# Nanobody mutations against a bacterial DUF86 domain-containing protein

Target sequence: MERIRQKIGRINEHLSIIRAIKDDCSRKFAVDPIYRGALLHYLYLLSDGCIVLAELVIKHKGLRLPQSYAESFDILGESKVLDEDFAYRFASIAGFRNFLAHDYEKIDQEVICGAIMNSLNDVDIFLQHIRKSMGLVG

Starting nanobody, numbered sequentially: ELQLVESGGGLVQAGGSLTVSCAASGRSIARLITGWSRQAPGKERELVAVIWLFLSPYYADTVKGRFTISRDNAKNTLYLQMNSLKPEDTAMYYCAAIDFGGSFKEYWGQGTQVTVSG

Modelled complex:
Amino acid sequence: MERIRQKIGRINEHLSIIRAIKDDCSRKFAVDPIYRGALLHYLYLLSDGCIVLAELVIKHKGLRLPQSYAESFDILGESKVLDEDFAYRFASIAGFRNFLAHDYEKIDQEVICGAIMNSLNDVDIFLQHIRKSMGLVG
Amino acid sequence: ELQLVESGGGLVQAGGSLTVSCAASGRSIARLITGWSRQAPGKERELVAVIWLFLSPYYADTVKGRFTISRDNAKNTLYLQMNSLKPEDTAMYYCAAIDFGGSFKEYWGQGTQVTVSG
Repeated sequence: MERIRQKIGRINEHLSIIRAIKDDCSRKFAVDPIYRGALLHYLYLLSDGCIVLAELVIKHKGLRLPQSYAESFDILGESKVLDEDFAYRFASIAGFRNFLAHDYEKIDQEVICGAIMNSLNDVDIFLQHIRKSMGLVG
Repeated sequence: ELQLVESGGGLVQAGGSLTVSCAASGRSIARLITGWSRQAPGKERELVAVIWLFLSPYYADTVKGRFTISRDNAKNTLYLQMNSLKPEDTAMYYCAAIDFGGSFKEYWGQGTQVTVSG
């Protein structure tokens, strides 16, 4: 339980940092390697944190072991920790984390700066569902 | 293999409305980033609208309030409803999908022409 609380706190910290810098993305991402490195790194930590949190909850609740990072979210949906439709869609964050590590240069910066930045609020919904399922006060 | 086929383009008068569709086949688009881009003659391709996770879609500033993107996962189809059309909306409209699972992959349709006259 304490590790789950700590991980939620780290995810919130990474969200706060990304939100503090996200409005500069369209202007700086292509031309400022320090900005780009920081944004991509915190996006990686955020997505990785969500995967680790899902695994911690699976272990805490004694659920079946996932065979992939994406399956961790499917298991949480099956167990009603997450809404099933939400869990199915949110599982794509596992692929996104891998993309950030290996392939980020292949995507249009407008997708990163616009569409992906709009999706940060889905992490809040994920945390809300986890807190509710775990009986944690927000 | 995911395939994307646009339809519904055509000629429409300024101020009018049009819906373009993108039928996906080969696999589900529900977990993919999906969206529309457009390219006018002599111009760079620009992102128009995108759906990914659960939250509200992203729209380019030039189309906000006039265009609505939606996705019907049961029909595996993406839509773009275009209202209050202007001559500057004239472009080839492309459906696209981005898959982060495994290796990064990007899929594009062939495009459907939208022409706004008047």

All structures and binding outcomes here come from computation, and none has been measured.

## Side chains across the three loops

Round 1 combines R31→I in CDR1 with F104→Y in CDR3, and predicted affinity decreases sharply against the starting design, our initial reference. R31 forms a salt bridge with target D74 and hydrogen-bonds to the backbone of target Y88, while F104 rests against target F99, D103, K106 and I107. The variant has no reliable pose. Isoleucine cannot replace arginine's polar contacts, a plausible cause, though neither mutation is isolated.

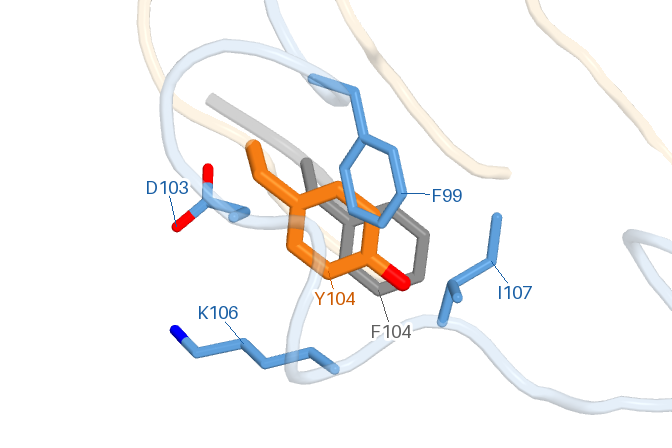
F104→Y beside target F99, D103, K106 and I107, with the old side chain gray, the new one orange and target residues blue. Only one of the repeated predictions is pictured each time, with dashes for its possible hydrogen bonds; a bond that most other predictions lack is treated as absent in the text.

Round 2 tries L55→F and F104→L, with a strongly negative predicted effect. In CDR2, L55 touches target I125 and bonds through its backbone to target D122. The variant cannot be placed confidently, so crowding at 55 and losing the ring at 104 both remain possible causes.

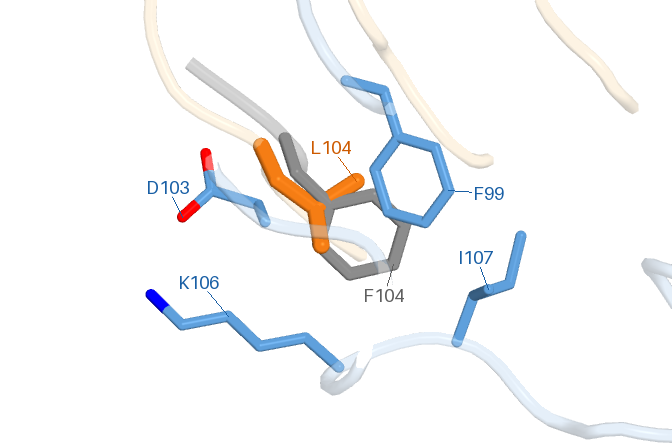
F104→L beside target F99, D103, K106 and I107.

With R31→G and G102→S in round 3, predicted affinity decreases steeply. No dependable pose emerges. Binder G102 has no steady target contact, so suspicion falls on removing the arginine that pairs with target D74, although either mutation could alter a loop's shape.

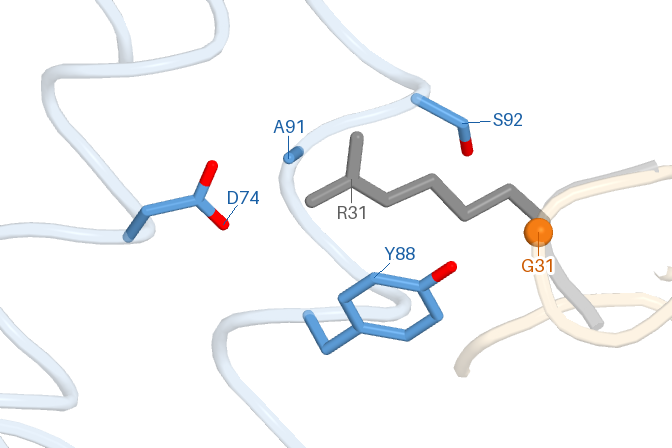
R31→G overlaid on the earlier pose, near target D74, Y88, A91 and S92.

## CDR2 beside target N118

Round 4 makes S56→T, and predicted affinity is essentially unchanged, so the reference stays. Serine and threonine both only graze target N118, and the added methyl apparently contributes little.

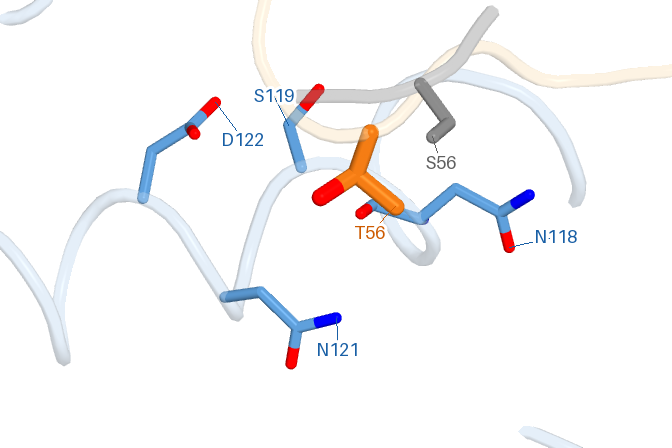
S56→T near target N118, S119, N121 and D122.

Round 5 tests P57→L, and the predicted effect is strongly negative. Proline only brushes target N118, yet the leucine variant has no convincing pose. That faint contact does not explain so large a loss.

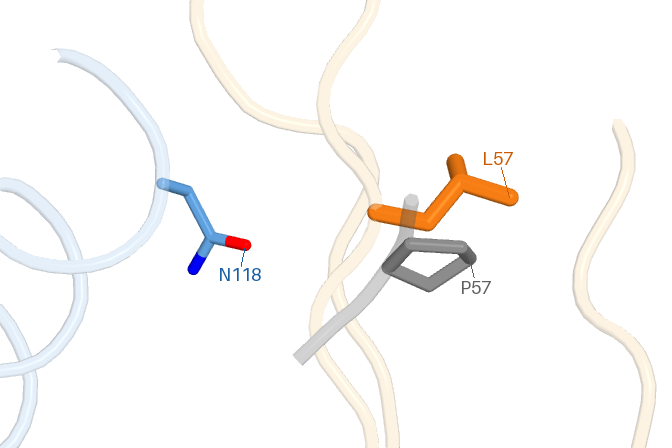
P57→L beside target N118.

## Around target Y88, R89 and G114

In round 6, A30→G increases predicted affinity and gives a new reference. In CDR1, alanine lies against target Y88, whereas glycine only skims Y88 and R89. Binder S28 gains a hydrogen bond to target Y88, suggesting that the loop settles into a more useful position.

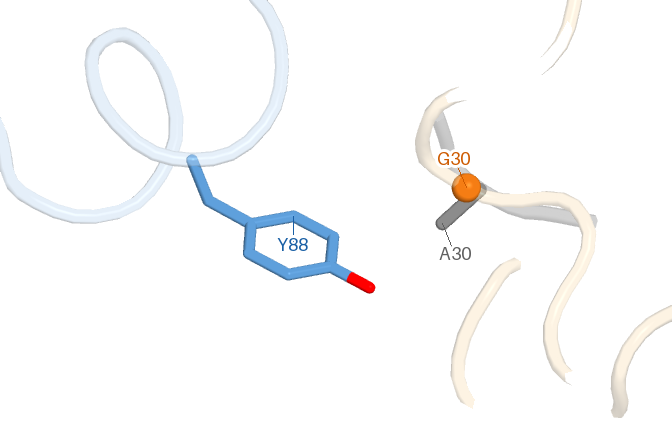
A30→G beside target Y88.

Round 7 pairs P57→L with Y58→M, and predicted affinity decreases greatly. In the current reference, P57 makes a backbone hydrogen bond to target N118, which leucine loses. M58 keeps tyrosine's contact with target G114 but trades A115 for N118. CDR3 also loses contacts with target D103 and I107, so the disturbance seems to spread beyond CDR2.

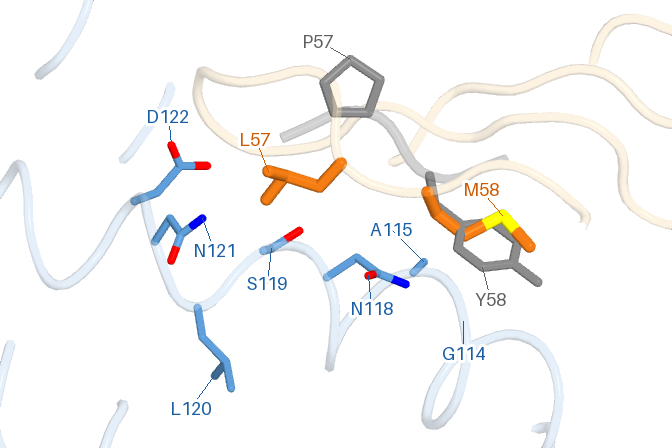
P57→L and Y58→M near target G114, A115 and N118.

Round 8 brings G30→P, R31→W, F54→L and F100→I, for a strongly negative predicted effect. Gone are the charge facing target D74, the CDR2 ring against target F86 and R89, and the CDR3 ring against target G95, F96, F99 and I107. With four mutations and no trustworthy pose, the cause is unresolved.

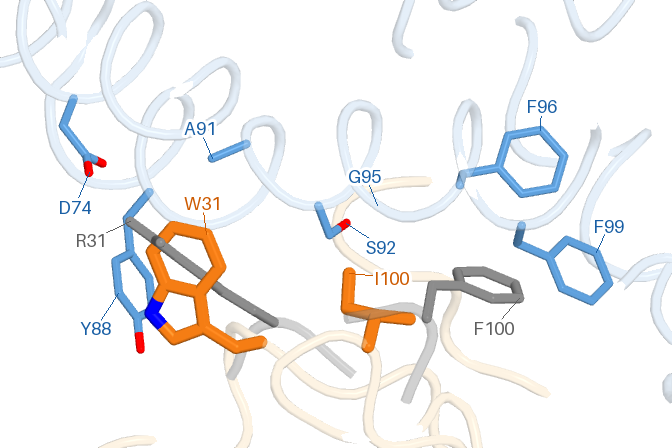
R31→W and F100→I overlaid on the earlier pose, near target D74, Y88, F96 and F99.

Round 9 takes F54→L alone, and the predicted effect is neutral, leaving the reference in place. Leucine keeps the contact with target R89 and gives up F86. In this background, a smaller hydrophobic side chain appears sufficient.

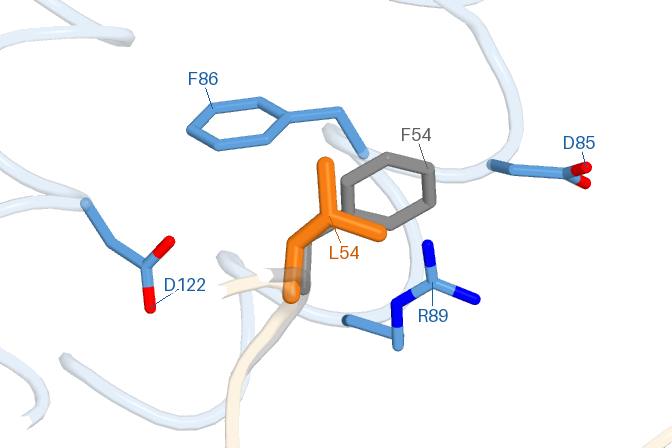
F54→L near target D85, F86, R89 and D122.

## The surfaces at target F99 and F90

Round 10 makes F104→M, and predicted affinity decreases sharply. Phenylalanine spans target F99, D103, K106 and I107, while the methionine variant finds no reliable placement. Hydrophobicity alone seems insufficient here, and a flat, rigid ring probably fits better than a flexible chain.

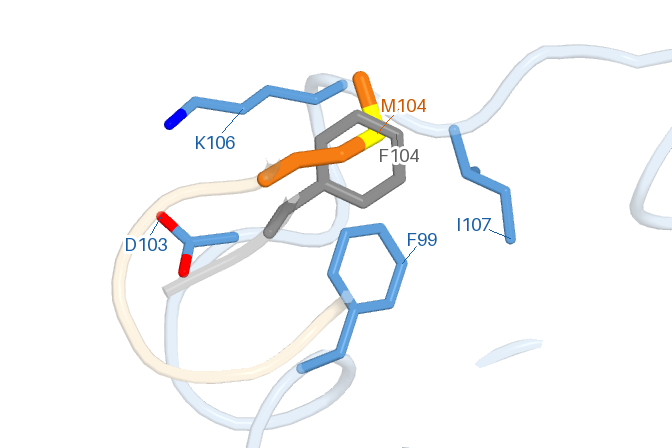
F104→M beside target F99, D103, K106 and I107.

L53→M and S56→A in round 11 leave predicted affinity about level, and the pair is not adopted. M53 retains target F90 and D122 but loses S119, and A56 lacks serine's backbone bond to target N118. Binder F54 also parts from target R89. The contacts do not explain why these losses cost so little.

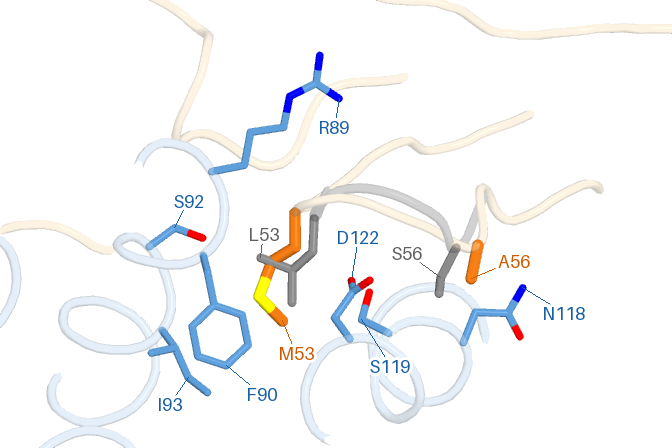
L53→M and S56→A near target F90, N118, S119 and D122.

Round 12 combines P57→V with F104→Y. The predicted effect is positive, and both enter the reference. Valine preserves the backbone bond to target N118, and tyrosine keeps a ring against target F99 and K106, although CDR3 draws away from target D103 and I107. Meanwhile, binder F54 gains packing against target D122, and binder S56 gains a backbone bond to it. A better-seated CDR2 may account for the gain, but neither mutation can take sole credit.

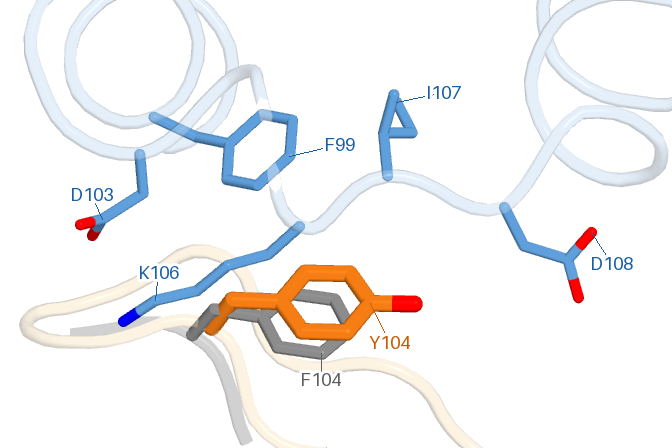
F104→Y near target F99, D103, K106 and I107.

Round 13 introduces G30→L, L53→V, G102→A and Y104→N, and predicted affinity decreases heavily. The pose is uncertain. Valine may be too short to match leucine's reach to target F90, S119 and D122, and asparagine removes the ring against target F99 and K106. The two binder glycines make only glancing contacts, but replacing them could also matter.

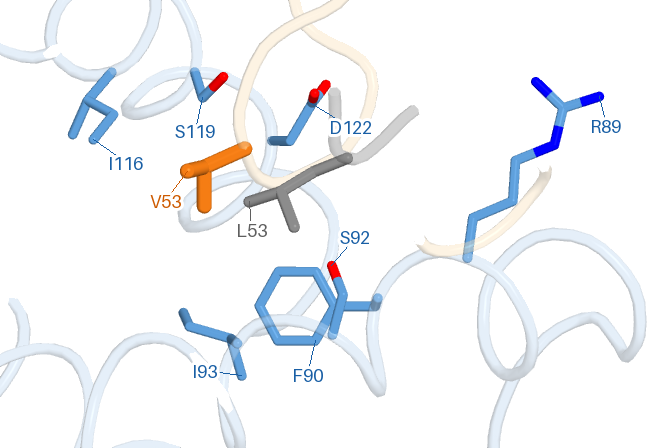
L53→V overlaid on the earlier pose, near target F90, S119 and D122.

## Around target F86, F96 and D122

For L53→M with F54→L in round 14, the predicted effect is strongly negative. M53 loses target S119, and L54 keeps target R89 while losing F86 and D122. Backbone bonds from binder S56 to target D122 and from binder V57 to target N118 also disappear. Both mutations appear in earlier neutral rounds, so their combination or the changed reference probably matters.

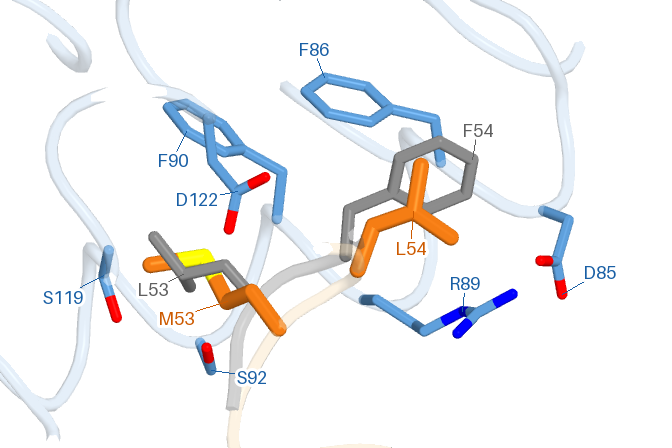
L53→M and F54→L near target F86, R89, F90, S119 and D122.

Round 15 tries Y58→W and F100→Y, giving a large decrease in predicted affinity. Y58 lies over target G114, A115 and N118, and F100 over target G95, F96 and F99. Both patches include a glycine, which lets a ring approach the helix closely and may leave little room for extra atoms. No credible pose is available to confirm this.

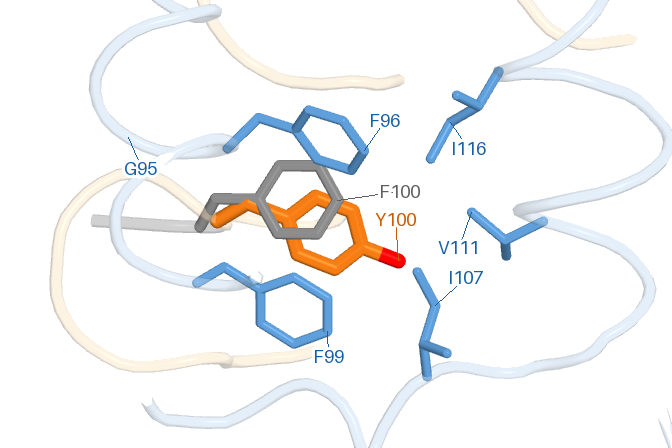
F100→Y overlaid on the earlier pose, near target G95, F96, F99 and I107.

In round 16, R31→F, F54→W, V57→N and Y58→L have a strongly negative predicted effect. The variant cannot be positioned with confidence. It removes the partner of target D74, enlarges the ring beside target F86 and R89, and changes two residues facing target N118. Any of these could contribute.

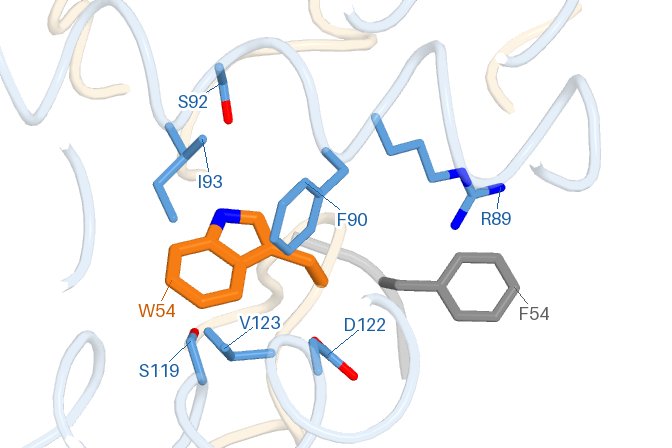
F54→W overlaid on the earlier pose, near target R89, F90 and D122.

Round 17 applies F54→L alone to the current reference, and predicted affinity decreases sharply. Leucine still touches target F86 but loses R89 and D122, including the backbone bond to D122. Binder W52 gains packing against target S92, evidently without compensating. The same mutation is neutral in round 9, where F54 has no such hold on target D122 to lose, so its cost seems to depend on how the loop sits.

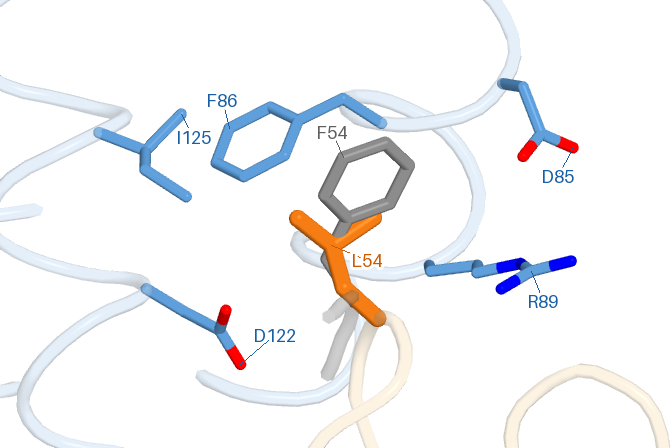
F54→L near target F86, R89, D122 and I125.

Round 18 combines G30→M, F54→L, S56→A and S103→G. Predicted affinity increases, and all four join the reference. Methionine lies against target Y88 and R89, which glycine hardly reaches. L54 touches target F86 and this time keeps its backbone bond to target D122. A56 gives up serine's side-chain hydrogen bonds but nestles against target N118 and S119, retaining its own backbone bond to D122. G103, like the serine it replaces, only grazes target D103.

Elsewhere, binder I33, W52 and L55 gain contacts with target V111, I93 and N121, respectively. The accompanying mutations may let CDR2 accommodate leucine without releasing target D122, though their shares cannot be separated.

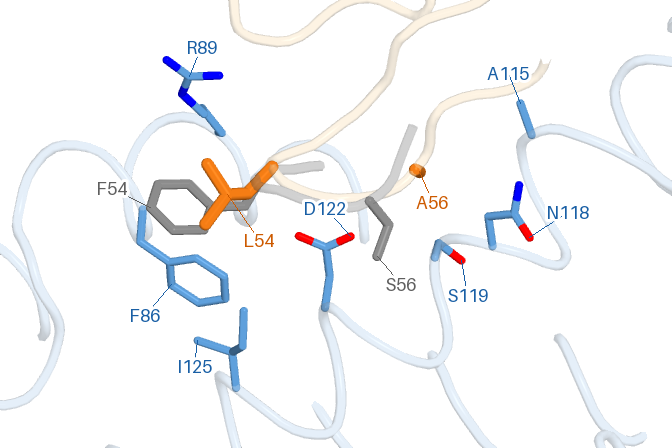
F54→L and S56→A near target F86, N118, S119 and D122.

## The interface as a whole

The round 18 design is the best overall, with predicted affinity far above the start and a confidently modelled interface. Its net mutations are A30→M, F54→L, S56→A, P57→V, S103→G and F104→Y.

Final sequence: ELQLVESGGGLVQAGGSLTVSCAASGRSIMRLITGWSRQAPGKERELVAVIWLLLAVYYADTVKGRFTISRDNAKNTLYLQMNSLKPEDTAMYYCAAIDFGGGYKEYWGQGTQVTVSG

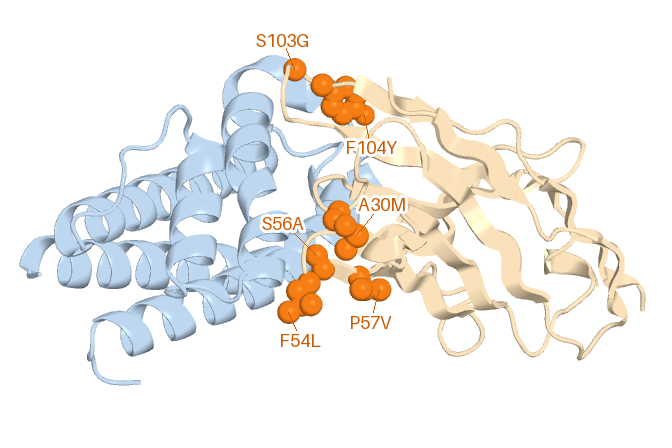
The final complex, with the target pale blue, the binder pale orange and side chains that differ from the start as orange spheres.

The predictions favor a CDR2 whose backbone at 54 to 57 hydrogen-bonds to target D122 and N118, flanked by W52, L53 and Y58 as packing residues. Small side chains suit binder position 56, and proline or valine suits 57. Leucine can replace phenylalanine at 54, but only in some backgrounds.

In CDR1, they favor arginine at 31 facing target D74, although its replacements are only tested alongside other mutations. Position 30 accepts glycine or, in the final combination, methionine. In CDR3, they favor phenylalanine at 100 and phenylalanine or tyrosine at 104, both against target F99. In the final model, Y104 also hydrogen-bonds to the backbone of target K106.

The predictions argue against removing the charge at 31, placing leucine at 57, losing the ring at 104, or making CDR2 changes that pull its backbone away from target D122.